# Fitting a helical minibinder to FlgN

A binder for the flagellar protein FlgN, here from an unclassified Limnohabitans, has to cover a long, largely nonpolar surface spread over several helices. It must match the shapes of leucines, valines and isoleucines while accommodating the polar and charged groups among them. The starting design, a 91-residue minibinder, lays its second and third helices along this surface.

Target sequence, possibly a single domain of the protein: MTFENTHALVEQVAQAVHDLRITLENHALPGLEAAIVNSQMALKSLENHPGGVDGLKQLIATYTEDQQAQLNNRLAQARSDHQLNSDLIRLAMQRNAALQAYAAQSSAGATYSSEGGVSFLGGGQLLGKF

Starting binder: MSSMSEILERIREFLAEIAEEVEELEPGSPQDLLEGLLEATELLEEAVEEFKEDEELDEEEREEFEEELIRLAGAILDAIFALLVYIFSSD

Computed backbone of the complex, before any changes:
Amino acid sequence: MTFENTHALVEQVAQAVHDLRITLENHALPGLEAAIVNSQMALKSLENHPGGVDGLKQLIATYTEDQQAQLNNRLAQARSDHQLNSDLIRLAMQRNAALQAYAAQSSAGATYSSEGGVSFLGGGQLLGKF
Amino acid sequence: MSSMSEILERIREFLAEIAEEVEELEPGSPQDLLEGLLEATELLEEAVEEFKEDEELDEEEREEFEEELIRLAGAILDAIFALLVYIFSSD
């Protein structure tokens, strides 16, 4: 794998990060599909490399210091971009968990059932639990 | 009782297995992590296709599924970055 191909691999992962960001911003299923495809293509590029993951690691160690710095800087930038995705996802999960826990508490307090049977929370358990 | 509840439960179980597999991957073999991630992307792609073809989910259920699918895509990317950090490191 040449330096240019390795750099293109990082750009493909950065594209997957962008695709996922678009998904988070717009709830757009095509963005999610694109993120999955770009992630999978990057992983397949790694799988197909002679010597696998460790073979590529050894090859990159032979790149110039400038080339290694460019790859690491670009990777760090892409990872930082994805950290925002991760933060947005975590906030969405926390909101849903809190909503589900709140709904489960409301159902558990319902006068309909004395106890234990409060699992009539509505199918799907969409709002969470305590 | 509808088949929707069964489909939704299968998708949730499927997504839970992907999340467990990613969490259980230890840094003992980077090649094993790569192979597990490839499998996870295939499973997630299948889940997205089932989500697209499902016509029985209501809007709230669809939103929650979409968020879960997005969460798993994000977790896969987290693991890809961990793998690339290993590959690009001098250690």
């Amino acid at each position: 794998m040449t330096f240019e191909n390795t750099h293109a691999l990082v750009e493909q992962v950065a594209q997957a990060v962008h695709d996922l960001r678009i998904t988070l911003e717009n709830h757009a299923l095509p963005g999610l599909e694109a993120a999955i495809v770009n992630s999978q293509m990057a992983l397949k590029s790694l799988e197909n490399h002679p010597g696998g993951v460790d073979g590529l690691k050894q090859l990159i160690a032979t790149y110039t210091e400038d080339q290694q710095a460019q790859l690491n800087n670009r990777l760090a930038q892409a990872r930082s971009d994805h950290q925002l995705n991760s933060d947005l996802i975590r906030l969405a999960m926390q909101r849903n968990a809190a909503l589900q826990a709140y709904a489960a508490q409301s159902s558990a307090g319902a006068t309909y059932s004395s106890e234990g049977g409060v699992s009539f929370l509505g199918g799907g358990q969409l709002l969470g639990k305590f | 009782m509808s088949s929707m509840s069964e489909i939704l439960e299968r998708i949730r179980e499927f997504l839970a297995e992907i999340a467990e597999e990613v969490e259980e991957l230890e840094p003992g073999s980077p090649q094993d992590l790569l192979e597990g991630l490839l499998e996870a992307t295939e499973l997630l792609e299948e889940a997205v296709e089932e989500f697209k073809e499902d016509e029985e989910l209501d809007e709230e259920e669809r939103e929650e599924f979409e968020e879960e699918l997005i969460r798993l895509a994000g977790a896969i990317l987290d693991a890809i970055f961990a793998l690339l950090v290993y590959i690009f490191s001098s250690d």

All structures and binding effects described here are model predictions, and experiments might show something different. Each design is made from, and compared with, the best one so far, called the parent.

## Along the third helix

The first design puts lysine in place of Tyr86, whose ring lies against target Val53 and Lys57 and whose side chain hydrogen-bonds to Asp54. Predicted stability is about the same, so the parent stays. Of those contacts, lysine keeps only a backbone hydrogen bond to target Lys57, which suggests that the ring contributes little.

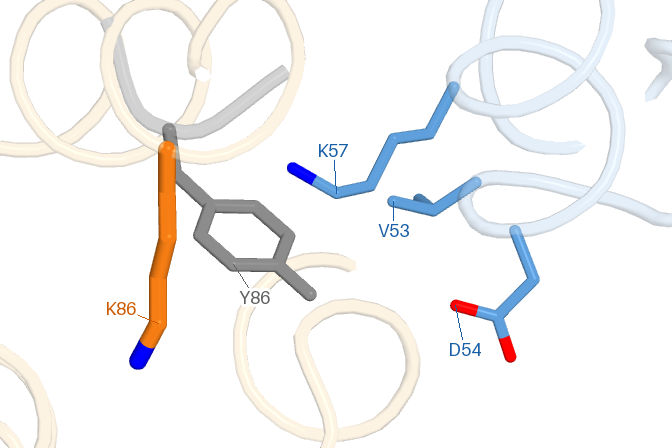
Lysine in place of Tyr86 near target Val53, Asp54 and Lys57, with the old side chain gray, the new one orange and target residues blue. Here and below, any dashes link polar atoms that lie close in one sampled model; some don't hold up in repeat predictions, and the text doesn't count them.

Nearby, binder Leu83 touches target Val53. Phenylalanine in its place is predicted to destabilize the complex greatly and is dropped. The ring reaches target Leu46 as well as Val53, but the binder shifts, and its Ile70 and Arg71 lose contact with target Ile89. The larger side chain probably cannot fit without displacing the helix.

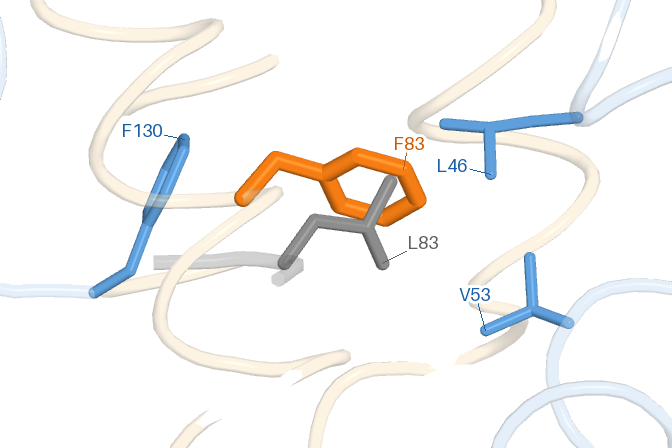
Phenylalanine in place of Leu83, with target Leu46, Val53 and Phe130.

Leucine in place of Ile70 changes the branching of a side chain that meets target Thr23, Leu24 and Ile89. It is expected neither to help nor to hurt, and is not kept. Leucine trades target Ile89 for Leu32 while holding the other contacts, so either aliphatic shape seems acceptable.

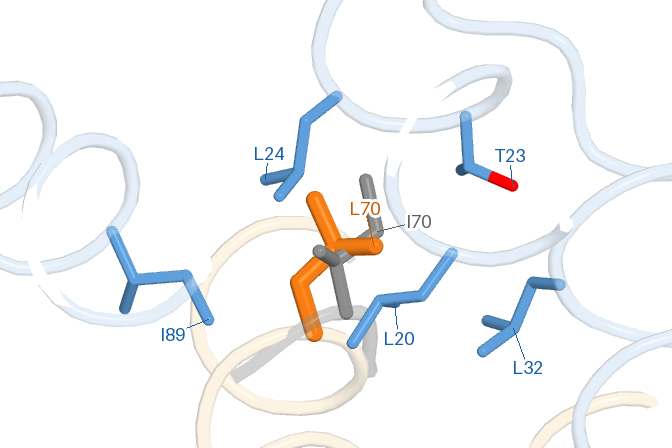
Leucine in place of Ile70, among target Leu20, Thr23, Leu24, Leu32 and Ile89.

The next design combines phenylalanine in place of Glu66, phenylalanine in place of Leu69 and alanine in place of Gly74. In the parent, Glu66 only grazes target His27, Ala28 and Leu29, Leu69 scarcely reaches target Leu32, and the Gly74 backbone hydrogen-bonds to target His82. Together the substitutions are predicted to stabilize the complex, and this design becomes the parent.

Phe66 now covers target Thr23, His27, Ala28, Leu29 and Leu32, while Phe69 rests against that same Leu32. Ala74 keeps the backbone bond, and binder Glu63 gains a hydrogen bond to target His27. The rings plausibly bury a poorly covered patch, and alanine generally favors a helix more than glycine does, but no single substitution can be given the credit.

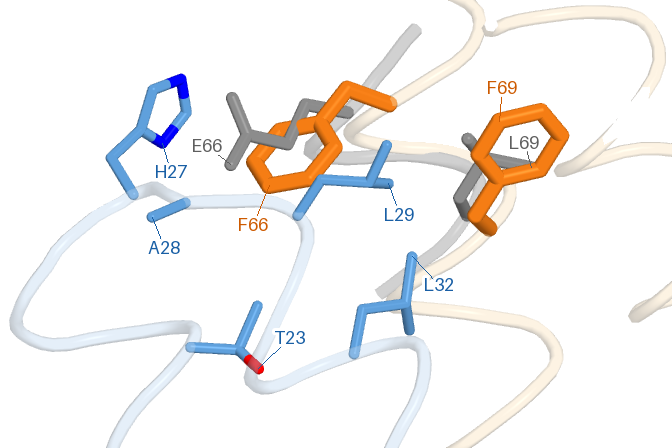
Phenylalanines in place of Glu66 and Leu69, beside target Thr23, His27, Ala28, Leu29 and Leu32.

## Around target Leu43 and Val53

The new parent receives leucine in place of Gln31, leucine in place of Ile80 and glutamate in place of Ile87. Gln31 hydrogen-bonds to the backbone of target Val53, Ile80 touches target Val13, Ser39 and Leu43, and Ile87 nestles among target Leu46, Val53, Leu56 and Lys57. The combination is expected to hurt and is set aside.

Leu31 cannot make the hydrogen bond, and Leu80 loses target Ser39. Glu87 retains only target Val53 and brings its charge close to Asp54, while binder Tyr86 loses its side-chain contacts. A carboxylate in a nonpolar site beside another acid is a likely cause, although the other substitutions may contribute.

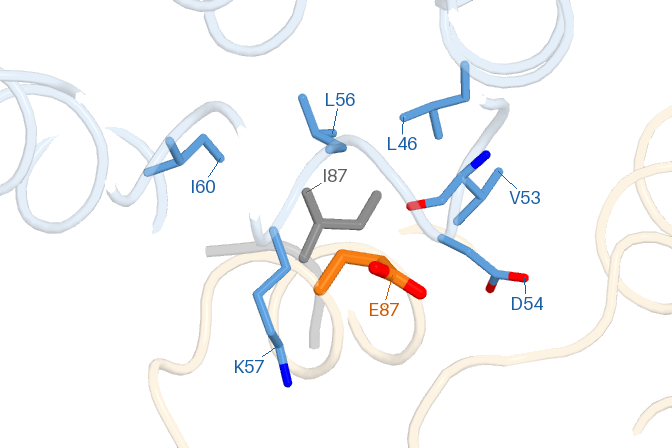
Glutamate in place of Ile87, with target Leu46, Val53, Asp54, Leu56 and Lys57.

Another design has arginine in place of Leu34, lysine in place of Tyr86 and tryptophan in place of Ile87. Leu34, on the second helix, touches target Leu43, Leu46, Glu47 and Val53, and the other two residues meet the Val53 region from the third helix. These changes are predicted to destabilize the complex, so the parent stands.

Arg34 forms a salt bridge with target Glu47 but leaves Val53, as do binder Gln31 and Leu83. Lys86 hardly reaches the target, and Trp87 loses target Lys57. Because lysine at 86 is neutral alone in the starting design, suspicion falls on the arginine and tryptophan, which may disturb the fit around target Val53.

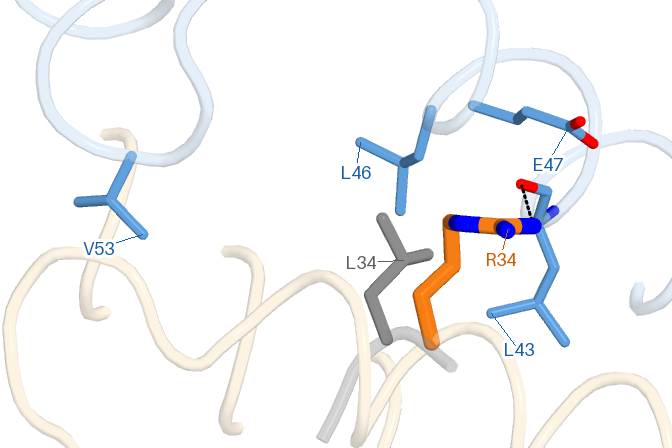
Arginine in place of Leu34, with target Leu43, Leu46, Glu47 and Val53.

Methionine in place of Glu63 and lysine in place of Asp78 come together with tyrosine in place of Ile80. The two acids hydrogen-bond to target His27 and His82, respectively, and Ile80 sits against target Val13, Ser39 and Leu43. No clear change in stability is predicted, and none of the three is kept. Both histidine bonds disappear, while Met63 finds target Leu127. Tyr80 touches target Val13, Ala42, Leu43 and Leu46 and bonds to the Ala42 backbone. Gains and losses may cancel.

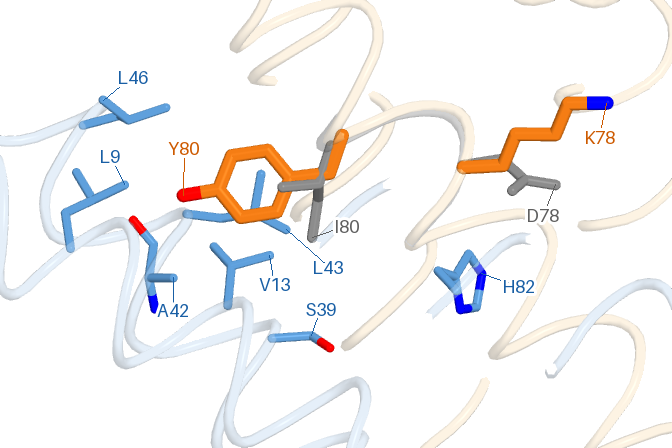
Tyrosine in place of Ile80 and lysine in place of Asp78, with target Val13, Ala42, Leu43, Leu46 and His82.

The following design carries aspartate in place of Pro30, tyrosine in place of Ile70 and alanine in place of Leu84. Pro30 touches target Val53; Ile70 meets target Thr23, Leu24 and Ile89; and Leu84 spans target Val13, Leu46 and Leu75. This set is expected to hurt severely and is discarded.

Asp30 bonds to the backbone of target Val53 but lies near the like charge of Asp54. Tyr70 exchanges target Ile89 for His27 and bonds to the Thr23 backbone, while Ala84 only brushes target Leu75. A cavity at 84, repulsion at 30 and extra bulk at 70 are all possible causes that this design cannot separate.

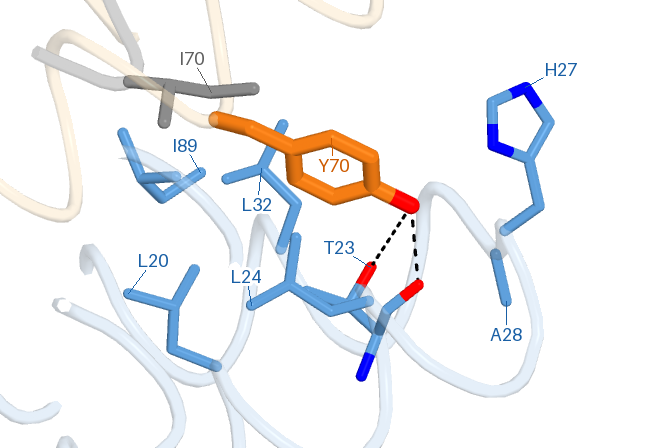
Tyrosine in place of Ile70, with target Thr23, Leu24, His27 and Ile89.

## The loops and the polar rim

Binder Leu25 lies in a loop and leans on target Arg79. With glutamine in its place, predicted stability is essentially unchanged, and the parent is retained. Glutamine makes no lasting contact with the target, so this peripheral interaction appears dispensable.

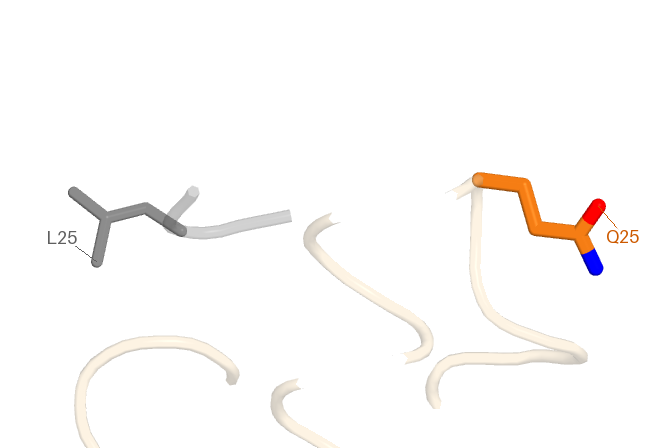
Glutamine in place of Leu25, with the old binder laid onto the new pose and no target residue close enough to draw.

Tyrosine in place of Phe66 adds a hydroxyl to the ring that covers target Thr23, His27, Ala28, Leu29 and Leu32. The substitution is expected to help, and this design becomes the parent. Tyr66 gives up target Thr23 and Leu32 but hydrogen-bonds to the backbone of Ala28. Loops often leave backbone groups available, and pairing with one probably explains the gain. A distant backbone hydrogen bond also appears between binder Phe88 and target Asn72.

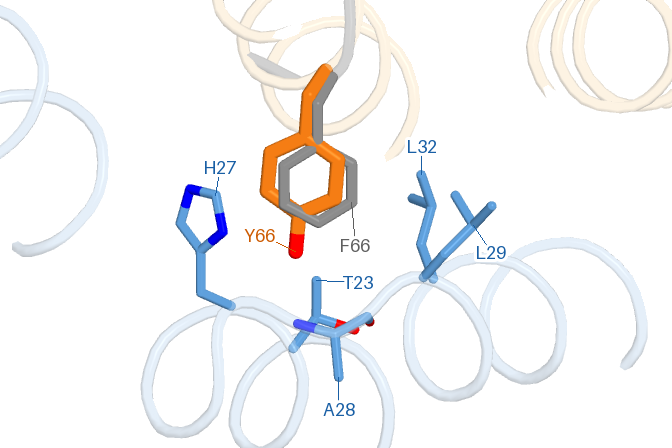
Tyrosine in place of Phe66, with target Thr23, His27, Ala28, Leu29 and Leu32.

The adjacent binder residue, Glu67, makes only glancing contact with target Asn96. Glutamine in its place has no appreciable predicted effect and is not adopted. The amide merely skims target His27, suggesting that neither side chain is engaged enough to matter.

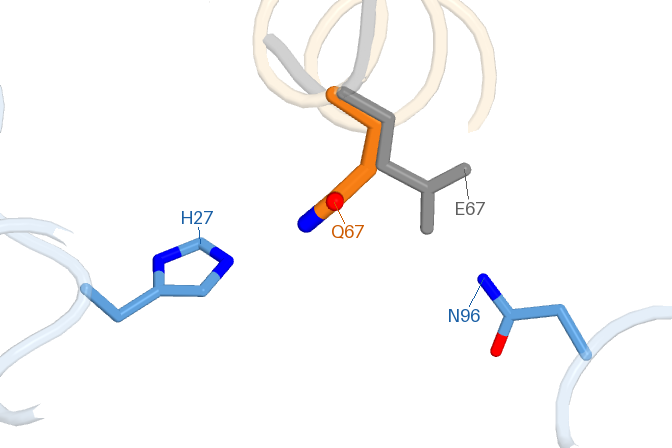
Glutamine in place of Glu67, near target His27 and Asn96.

Glutamate in place of Lys52 reverses a charge on the second helix, where the lysine touches target Leu29 and forms a salt bridge with Glu33. The complex is predicted to be about as stable as before, and lysine stays. Glu52 still touches target Leu29 but now faces a like charge. Water may screen these charges enough that the pairing counts for little.

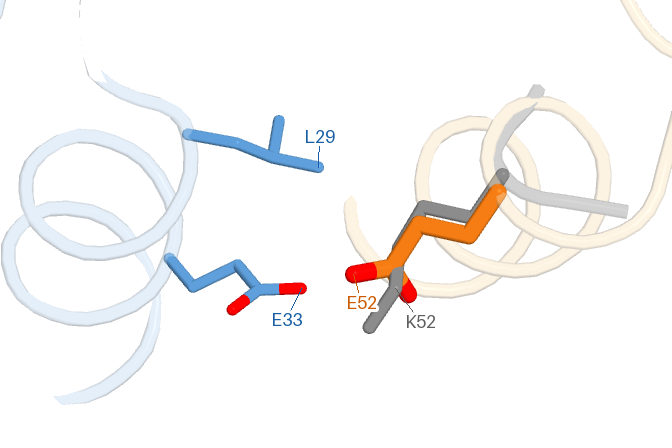
Glutamate in place of Lys52, beside target Leu29 and Glu33.

Aspartate in place of Glu42 shortens a side chain that only just reaches target Gln40. This is expected to make little difference, so the parent remains. Asp42 does gain a hydrogen bond to that glutamine, but such a bond may simply replace one made with water.

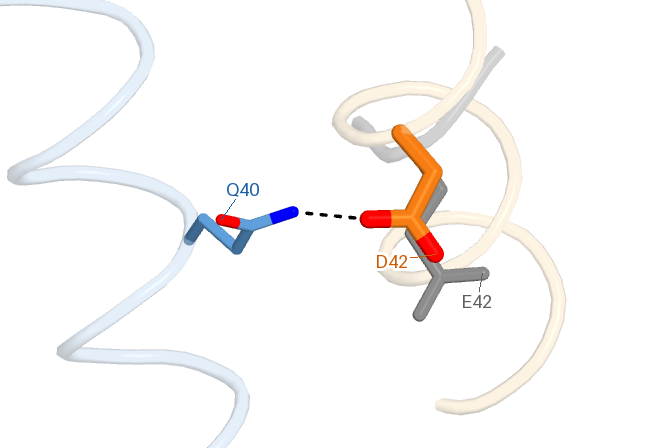
Aspartate in place of Glu42, beside target Gln40.

## The groove beside target His82

Binder Phe81 sits between target helices, contacting Val13 and Val17 on one and Leu75, Ala78, Arg79 and His82 on the other. Leucine in its place is predicted to destabilize the complex and is rejected. The smaller residue loses target Val17, Leu75 and Ala78. Nonpolar character alone is apparently insufficient, since the ring's breadth seems necessary to span the groove.

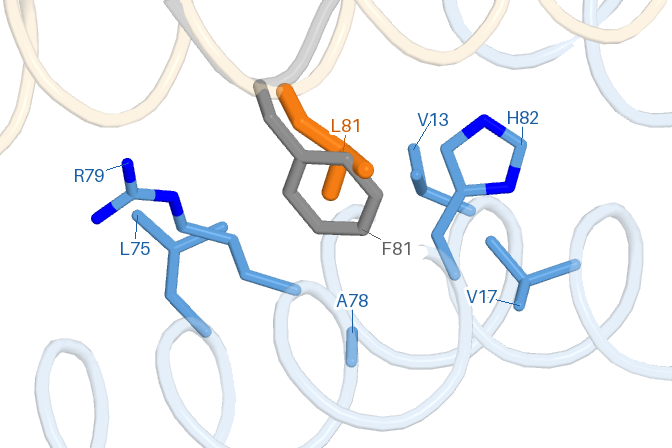
Leucine in place of Phe81, among target Val13, Val17, Leu75, Ala78, Arg79 and His82.

Glutamine in place of Asp78 alters a hydrogen-bond partner of target His82. The prediction is neutral, and aspartate is retained. Gln78 lies only loosely against target His82 and Ser86. As with the earlier design containing lysine here, losing the bond seems to cost little.

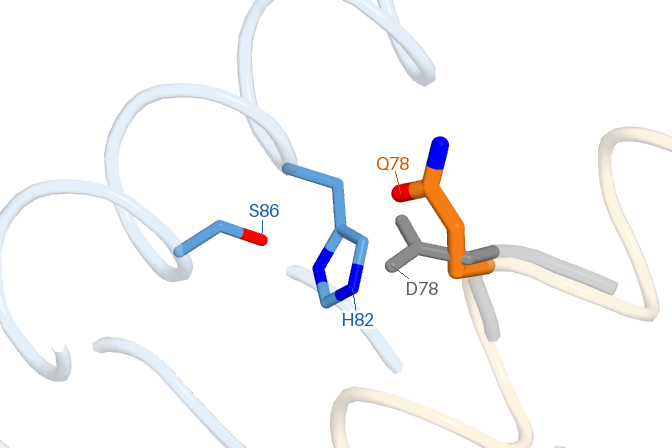
Glutamine in place of Asp78, near target His82 and Ser86.

## Either side of target Val53

Phenylalanine in place of Pro30 enlarges a residue that touches target Val53 from the second helix. Predicted stability hardly moves, leaving the parent in place. The ring reaches target Asp54 as well, but binder Gln31 loses its hydrogen bond and binder Leu34 loses target Leu43. The added contact may be offset by these disturbances.

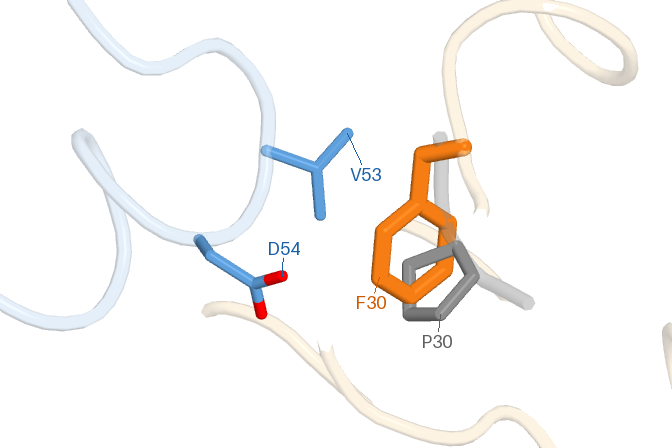
Phenylalanine in place of Pro30, with target Val53 and Asp54.

From the third helix, Ile87 in this parent touches target Leu46, Val53 and Leu56. Phenylalanine in its place is expected to hurt and is not carried forward. The ring keeps those contacts and adds target Lys57, yet binder Gln31 and Leu34 both lose their hold on target Val53. This resembles the design with tryptophan here and suggests that a bulky ring crowds its neighbors away from the target.

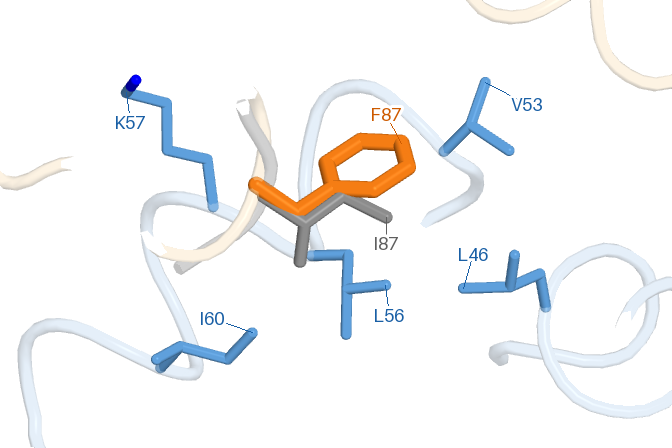
Phenylalanine in place of Ile87, with target Leu46, Val53, Leu56, Lys57 and Ile60.

## The whole interface

The best design has tyrosine in place of Glu66, phenylalanine in place of Leu69 and alanine in place of Gly74. Together they are predicted to stabilize the complex greatly relative to the start, and the interface is modelled with confidence.

Its sequence: MSSMSEILERIREFLAEIAEEVEELEPGSPQDLLEGLLEATELLEEAVEEFKEDEELDEEEREEFYEEFIRLAAAILDAIFALLVYIFSSD

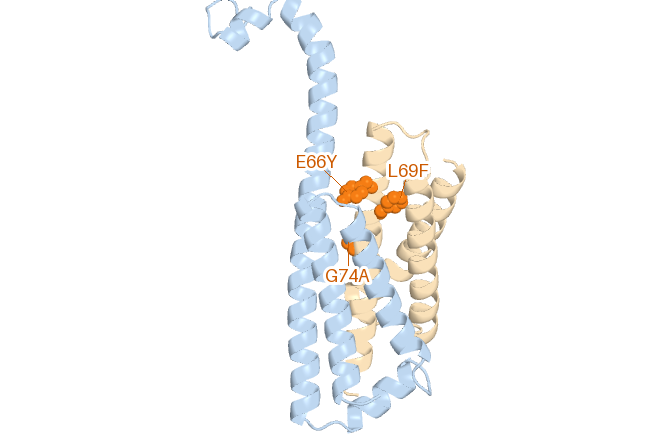
The whole final complex, with the target pale blue, the binder pale orange and side chains that differ from the start as orange spheres.

The predictions favor a closely fitted nonpolar face on the binder's third helix. At position 66 they prefer tyrosine, which both covers the target loop at His27 and Ala28 and bonds to its backbone. Phe69 and Ala74 accompany it, although their separate contributions are unknown. Position 81 does better with a broad aromatic ring than with leucine, whereas 83 and 87 do better with the aliphatic leucine and isoleucine. Binder Leu34 and Leu84 are sensible to retain, though the evidence comes only from combined substitutions. Leu77 and Phe88 complete the modelled face but are untested, and position 70 accepts isoleucine or leucine.

The predictions argue against rings at binder positions 83 and 87, shrinking 81 and, less certainly, shrinking 84 or placing acids near target Asp54. The polar changes tried at binder positions 42, 52, 67 and 78 offer little. What this target appears to reward is nonpolar coverage that leaves the fit around its Val53 undisturbed.